Side-chain swaps in a nanobody against a cyanobacterial Clp R domain protein

How does a binder cover a hydrophobic patch while satisfying the charged and polar groups around it? That is the problem at this site on a Clp R domain-containing protein from Cyanophyceae, where helices present isoleucines, leucine and threonines alongside an arginine, a glutamate and polar loops.

Target sequence: MLAQGESRHLRHNFVGTEQILLGLIAEGTSIAAITLNRHKVNLKNARIEVERIIGRGSDNVAEEIPFTPRAKQLLELSKKEADELGHNYVGTEHLLLGLIREGDGVGVKVLKKLGVDLQRLRNLVLRTISS

Starting nanobody (VHH): QVQLQESGGGLVQAGGSLRLSCAASGSTSGIVISGWYRQAPGKLRELVAAIFGDGVAVYADSVKGRFTISRDNAKNTVYLQMNSLKAEDTAVYYCNADKYASGNRYNYWGQGTQVTVSS

Structure prediction before any mutation:
């Protein structure tokens, strides 16, 4: 839902890993959003980098926008991350872990361009959600 | 299972200071992040500051250098020291805590405390 809203904002026809990243940040109370903020990633700087990489799309975007193959793989890896942790749900923290694990999409390229060390980000997420 | 109670809000002149407190009660073990958010009329709620279990803090750009989040574990209380207050800091401030237990995540909000900065 939030990722599809970000795609409409940039007027793109597909939900890619970058739109999932923007949706995670836009859900501002989430573990993903706060851990990304600790690594100096916010919605403003992330939107700028997404637009630089993929540009703004054309007008008229469908109300329901399909996911790219990489975004679908991210979602499946997120379920795998939750399962490996023994968690009974898939939350934003698992989506962020899945994004990192997918490794090659535009979402990860945005994080790298913003200076994020993906291994350190993964370690922070895992350390944060261990009680 | 966790109750959060904010205090310390009020009316203050620009340039002044306030300290907000958020006392946590109930089953507080397992809280991994605590934070402060604010919402001005007609705007979305935004992060102000958060503190991780290891003591590292993050801040919104608009408050860096002016606000400090801290924690007193003995009192289960998180503080927001707000210095050099500006009119644009006027908002309702909410305390938030994230807890992990038994493979699940729980998120708790306080009821909010008003901060009004007059010029």
């Amino acid at each position: 839902m939030l990722a599809q809203g970000e795609s409409r904002h940039l007027r793109h026809n597909f939900v890619g890993t970058e739109q999932i990243l923007l949706g995670l940040i836009a859900e501002g109370t989430s573990i993903a959003a706060i851990t990304l903020n600790r690594h100096k990633v916010n919605l403003k700087n992330a939107r700028i980098e997404v637009e630089r990489i993929i540009g703004r799309g054309s007008d008229n975007v469908a109300e329901e926008i399909p996911f790219t193959p990489r975004a679908k793989q991210l979602l499946e890896l997120s379920k795998k991350e939750a399962d490996e942790l023994g968690h009974n749900y898939v939350g934003t923290e698992h989506l962020l872990l899945g994004l990192i694990r997918e490794g090659d999409g535009v979402g990860v390229k945005v994080l790298k361009k913003l200076g994020v060390d993906l291994q350190r980000l993964r370690n922070l997420v895992l350390r944060t959600i261990s009680s | 299972q966790v109750q959060l109670q904010e205090s310390g809000g009020g009316l203050v002149q620009a340039g002044g200071s306030l300290r907000l407190s958020c006392a946590a009660s109930g089953s507080t073990s397992g809280i991994v992040i605590s934070g402060w958010y604010r919402q001005a009329p007609g705007k979305l709620r935004e992060l102000v500051a958060a503190i991780f279990g290891d003591g590292v803090a993050v801040y919104a750009d608009s408050v860096k250098g002016r606000f400090t989040i801290s924690r007193d574990n003995a009192k289960n209380t998180v503080y927001l020291q707000m210095n050099s207050l500006k009119a644009e800091d006027t908002a309702v401030y909410y305390c938030n805590a994230d807890k992990y237990a038994s493979g699940n995540r729980y998120n708790y909000w306080g009821q909010g405390t008003q901060v009004t900065v007059s010029s």

All structures and outcomes here come from computation, with nothing measured at the bench. Numbering runs sequentially along each chain, not by an antibody scheme, and residues belong to the nanobody unless labelled as the target's. Each mutant is built on and compared with the reference, the best design so far.

1. F52D, V58W and G103Q. In CDR2, F52 lies against target I34, T35, R38, L124 and T128, and V58 against target N37 and R38. In CDR3, G103 forms a backbone-to-backbone hydrogen bond with target N88. The mutant ranks far lower and has no reliable pose. Burying a carboxylate among hydrophobic residues is one plausible cause.

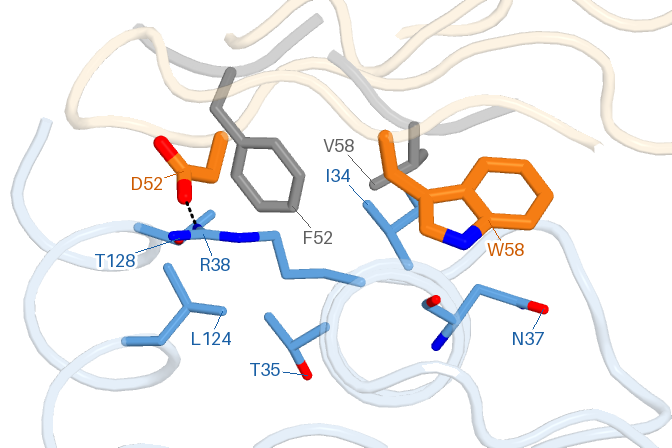
F52D and V58W near target I34, N37 and R38, with old side chains gray, new ones orange and target residues blue. These views use one predicted model apiece and draw its polar contacts as dashes; the text counts only contacts that most of the models share.

2. V56A and Y100N. V56 rests on target R38, while Y100 contacts target I31, H87 and I129 and hydrogen-bonds to target E93. The pair is predicted to diminish binding sharply. Docking becomes uncertain, perhaps because both swaps remove nonpolar surface.

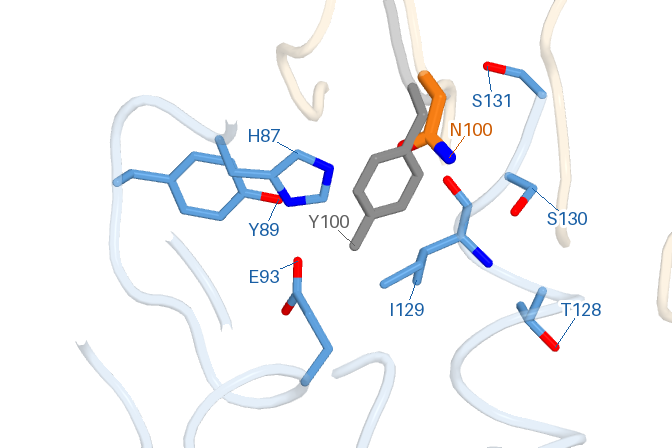
Y100N overlaid on the reference pose, near target H87, E93 and I129.

3. F52Y, G103R and R105K alter the ring on the target's helices, the glycine bonded to target N88 and the arginine against target Y89. The mutant comes out far behind in the prediction, leaving no dependable contacts to explain why.

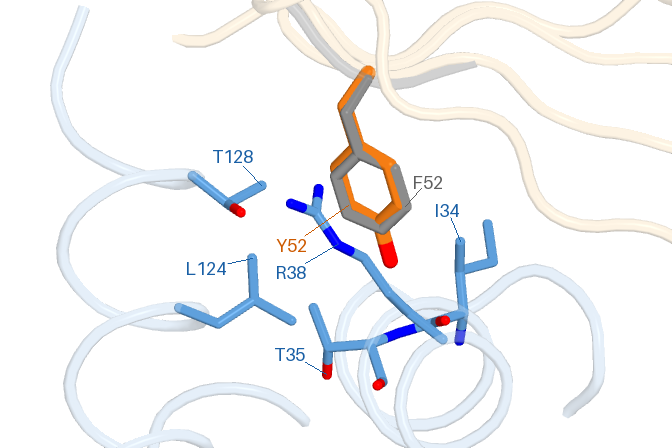
F52Y overlaid on the reference pose, near target I34, L124 and T128.

4. F52L, V56L and Y59K. F52 and V56 share target R38, and Y59 grazes target N37. This set ranks far lower, with no settled pose. Leucine may cover the helices less fully than a flat ring.

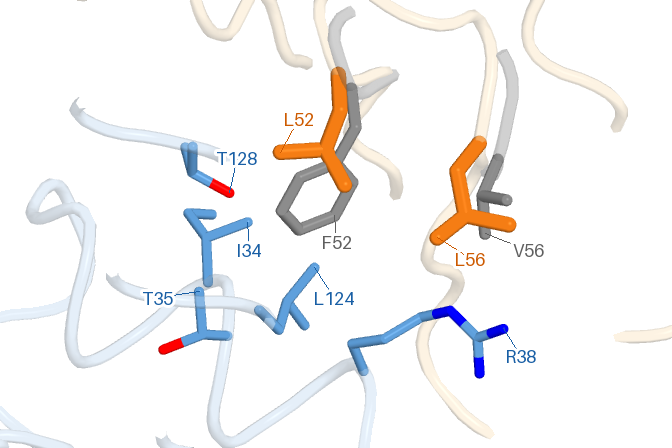
F52L and V56L beside target I34, R38 and L124.

5. V58T, D98G and Y100F. V58 meets target N37 and R38, D98 meets target I31, and Y100 bonds to target E93. Predicted binding is greatly diminished. The complex is too uncertain to single out a cause.

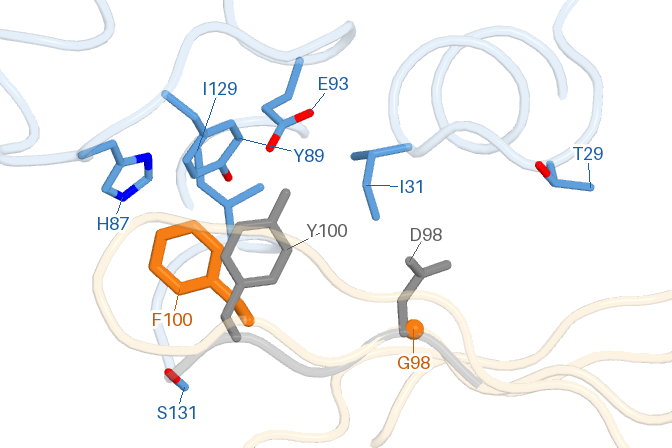
Y100F and D98G overlaid on the reference pose, near target I31 and E93.

6. G30A and Y100I. G30 in CDR1 brushes target S131, and Y100 reaches target I31, H87, E93 and I129. The mutant ranks higher and becomes the reference. A30 still only brushes the same serine, and I100 keeps just target I129. The tyrosine's hydrogen bond appears dispensable, but the contacts do not explain the gain.

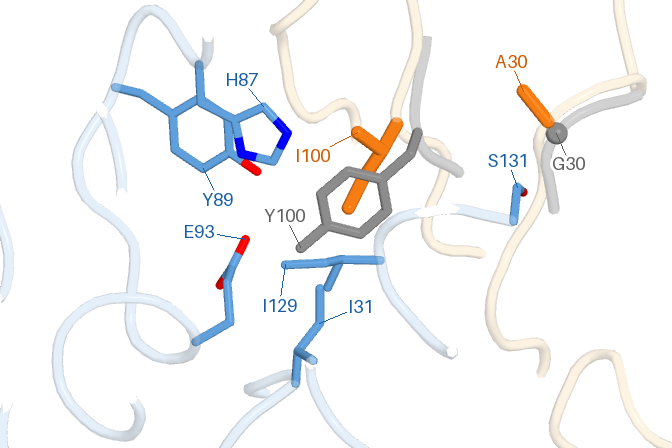
Y100I and G30A with target I31, E93, I129 and S131.

7. I33L, G53S and R105K. I33 touches target I31, I34 and T128, G53 has no steady partner, and R105 leans on target Y89. Modest as the swaps are, the mutant falls far behind in the prediction. No trustworthy pose emerges to show why.

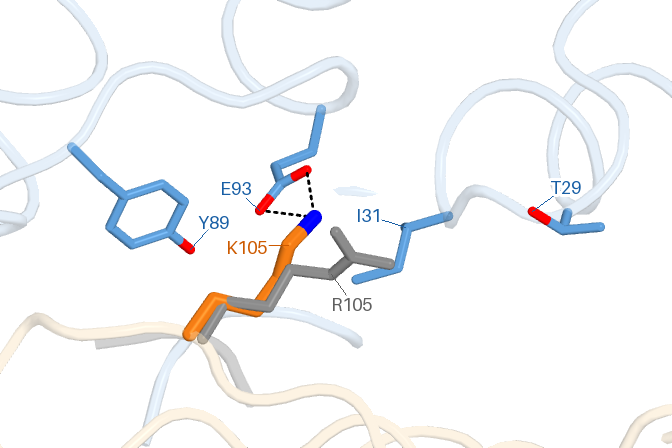
R105K beside target Y89 and E93.

8. A30G, I33L and D98F. A30 skims target S131, I33 contacts target I31, I34 and T128, and D98 sits against target I31. The swaps are predicted to boost binding, and all are carried forward. F98 spreads over target T29, S30 and I31, L33 keeps both isoleucines, and G30 has no steady contact. Elsewhere, F52 regains target L124 and R105 forms a salt bridge with target E93. A ring probably suits the nonpolar target I31 better than a carboxylate does, though that swap is not isolated.

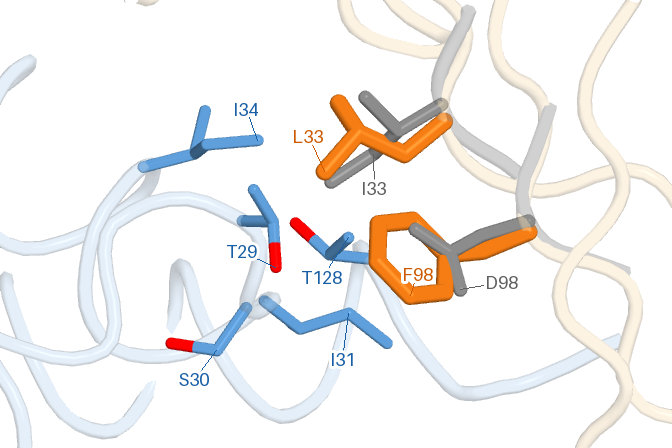
I33L and D98F with target T29, S30, I31 and I34.

9. F52L, V56I and V58L change residues that all touch target R38, with F52 also spanning the helical patch. The mutant ranks far lower and cannot be placed reliably. Losing the ring is again a suspect.

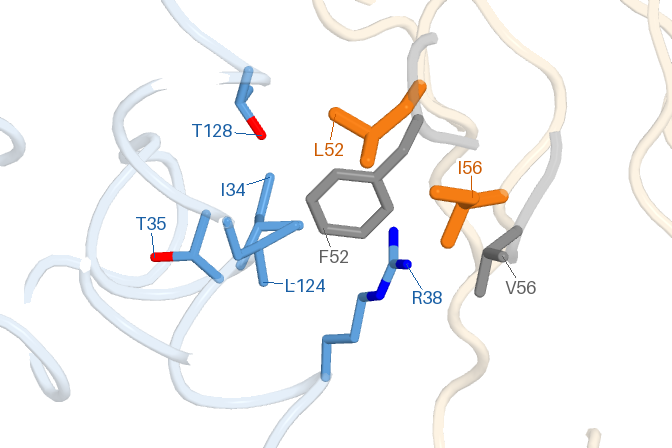
F52L and V56I overlaid on the reference pose, near target I34 and R38.

10. A50L, V56L and S102N. A50 abuts target I34, V56 meets target R38, and S102 grazes target N88. The prediction puts this mutant far behind, without a clear pose. The larger leucines may crowd the helix.

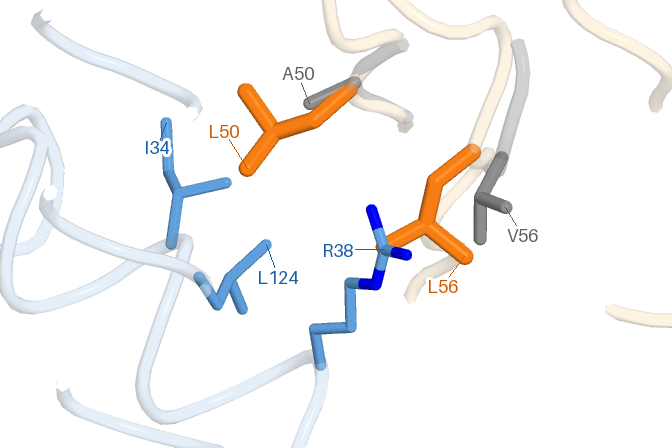
V56L and A50L overlaid on the reference pose, near target I34 and R38.

11. V56I, V58I and F98D. Both valines touch target R38, and F98 covers target T29, S30 and I31. The result ranks far lower. Both isoleucines keep target R38, and I58 adds target I34 and N37, but D98 makes only glancing contacts and R105 loses its salt bridge. This mirrors mutant 8 and suggests that the ring at 98 matters.

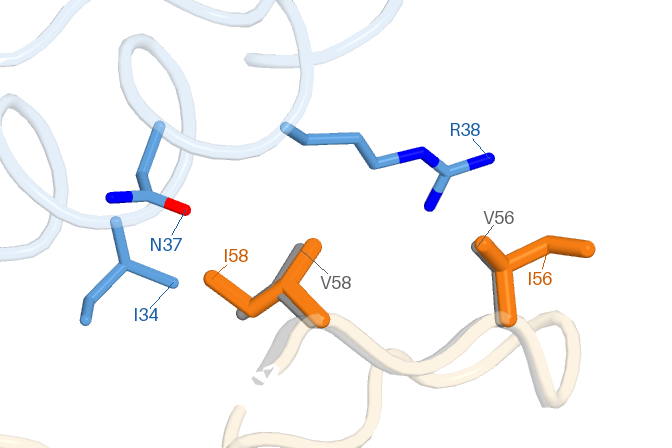
V58I and V56I against target I34, N37 and R38.

12. L33M, F52W and G103S. L33 lies on target I31 and I34, F52 on the helical patch, and G103 bonds to target N88. Binding is predicted to diminish steeply, and the pose is unresolved. Tryptophan may be too bulky here.

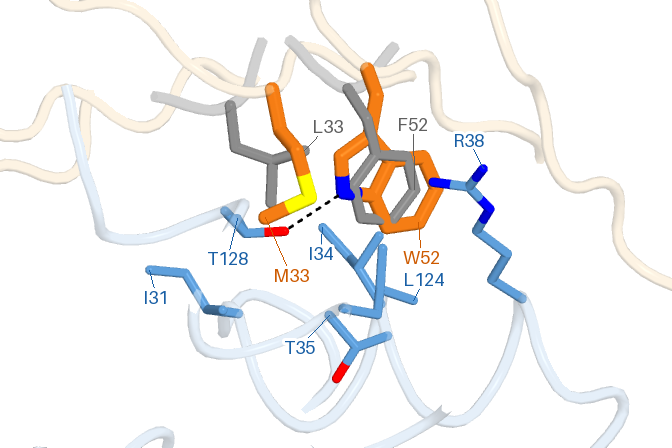
F52W and L33M among target I31, I34, R38 and T128.

13. F52L, N104D and R105Y. Besides the ring on the helices, these replace light contacts with target N88 and Y89 and the salt bridge to target E93. The mutant ranks far lower, with no credible docking. Removing a positive charge and adding a negative one near that glutamate could compound the ring's loss.

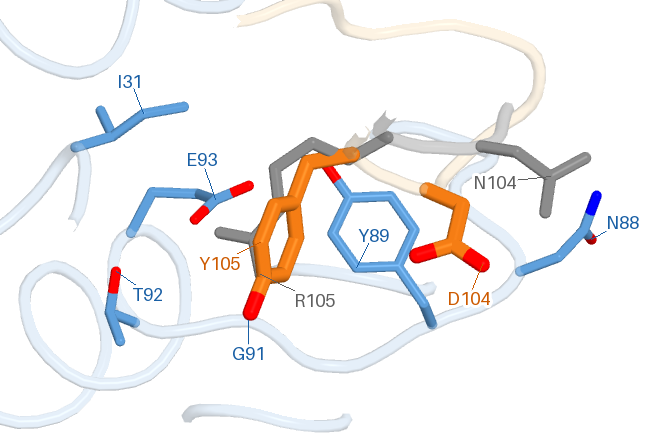
R105Y and N104D overlaid on the reference pose, near target N88, Y89 and E93.

14. F98R, S102N and G103D. F98 covers target T29 through I31, while S102 and G103 meet target N88. This combination comes out far behind in the prediction and lacks a reliable pose. Charge may suit position 98 poorly, and the loop may need glycine's flexibility.

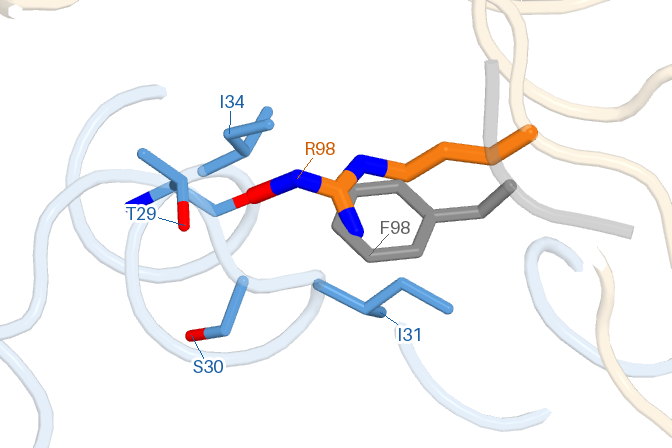
F98R beside target T29, S30 and I31.

15. V32L and L33F enlarge CDR1, where V32 touches target T128 and L33 touches target I31 and I34. The pair ranks far lower. Its placement is uncertain, possibly because the added bulk does not fit.

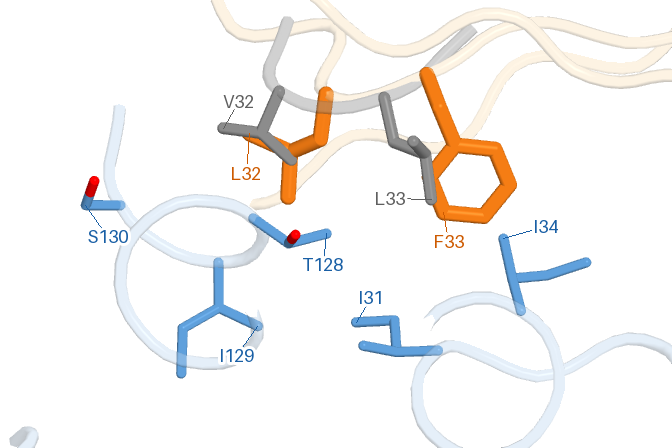
V32L and L33F with target I31, I34 and T128.

16. V32I and F98L change the residues on target T128 and on target T29 through I31, respectively. The mutant comes out behind in the prediction. I32 adds target I31 and I129, but L98 retains only target I31. L33 also loses target I31, and R105 no longer packs against target E93. Leucine seems an incomplete substitute for the broad ring.

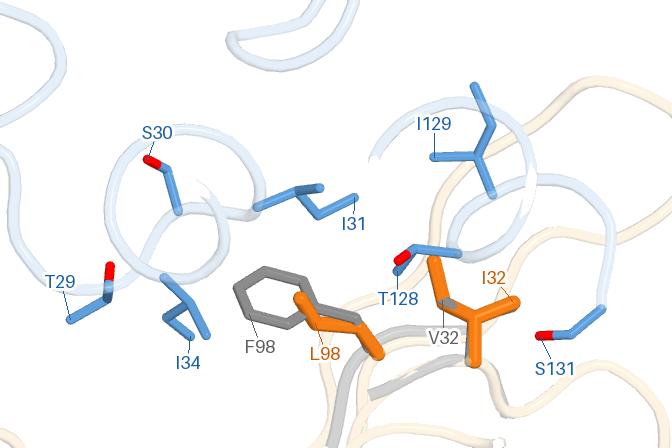
V32I and F98L near target T29, I31, T128 and I129.

17. G53S, A57G and R105K. Neither G53 nor A57 has a steady partner, while R105 contacts target Y89 and pairs with target E93. The mutant ranks higher and becomes the reference. S53 hydrogen-bonds to target S131, K105 preserves the arginine's contacts, and G57 remains unengaged. The new bond is a plausible source of the gain. G53S and R105K also appear in mutant 7, so their value seems to depend on the surrounding sequence.

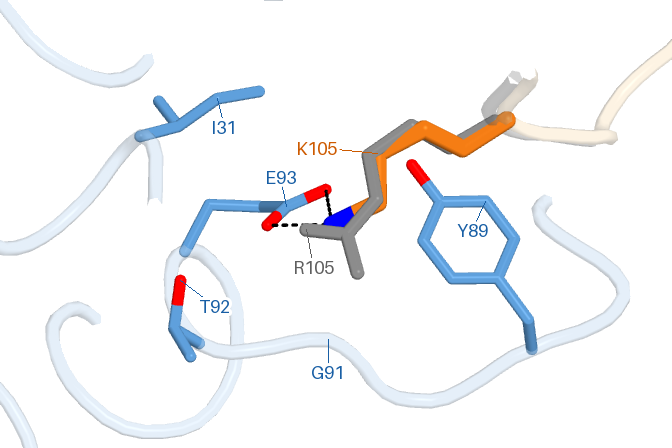
R105K with target I31, Y89 and E93.

18. L33R, F98T and K105R. L33 and F98 share target I31, and K105 pairs with target E93. These swaps are predicted to diminish binding greatly, and no dependable pose remains. Earlier references carry R105, so the charge at 33 or the lost ring is the likelier cause.

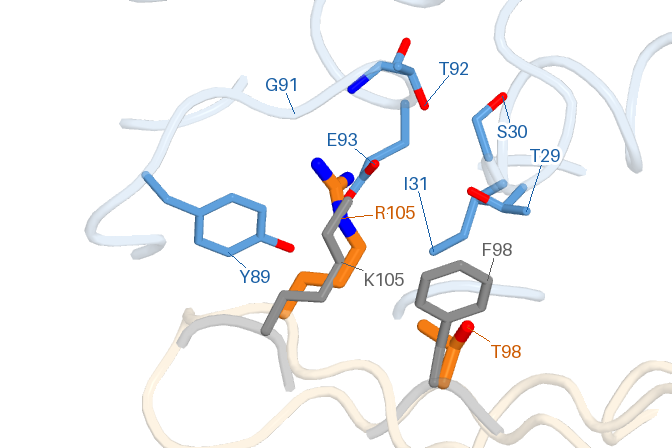
K105R and F98T overlaid on the reference pose, near target I31, Y89 and E93.

The best design is mutant 17, which carries I33L, G53S, A57G, D98F, Y100I and R105K. It ranks far higher than the start, and its interface is predicted with confidence.

Final sequence: QVQLQESGGGLVQAGGSLRLSCAASGSTSGIVLSGWYRQAPGKLRELVAAIFSDGVGVYADSVKGRFTISRDNAKNTVYLQMNSLKAEDTAVYYCNAFKIASGNKYNYWGQGTQVTVSS

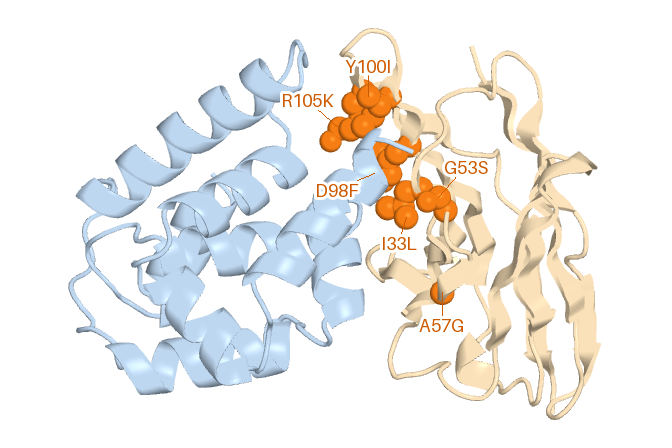
The final complex, with the target pale blue, the nanobody pale orange and side chains that differ from the start as orange spheres.

The predictions favor a closely fitted hydrophobic core. F52 spans the target's helices, F98 covers target T29 through I31, and L33 and the small A50 meet target I34. V32 and I100 rest on target I129, V56 and V58 flank target R38, and framework residues Y37 and W109 contact target T29. Around this core, the favored design supplies polar partners: acidic D54 for target R38, lysine or arginine at 105 for target E93, the S53 hydrogen bond to target S131, and the G103 backbone for target N88.

The predictions argue against replacing F52, F98 or G103, putting charge on the hydrophobic patch, and adding bulk at 32, 33, 50, 56 or 58. Every mutant combines swaps, so these cautions are inferences from recurring patterns or, in some cases, a single mutant.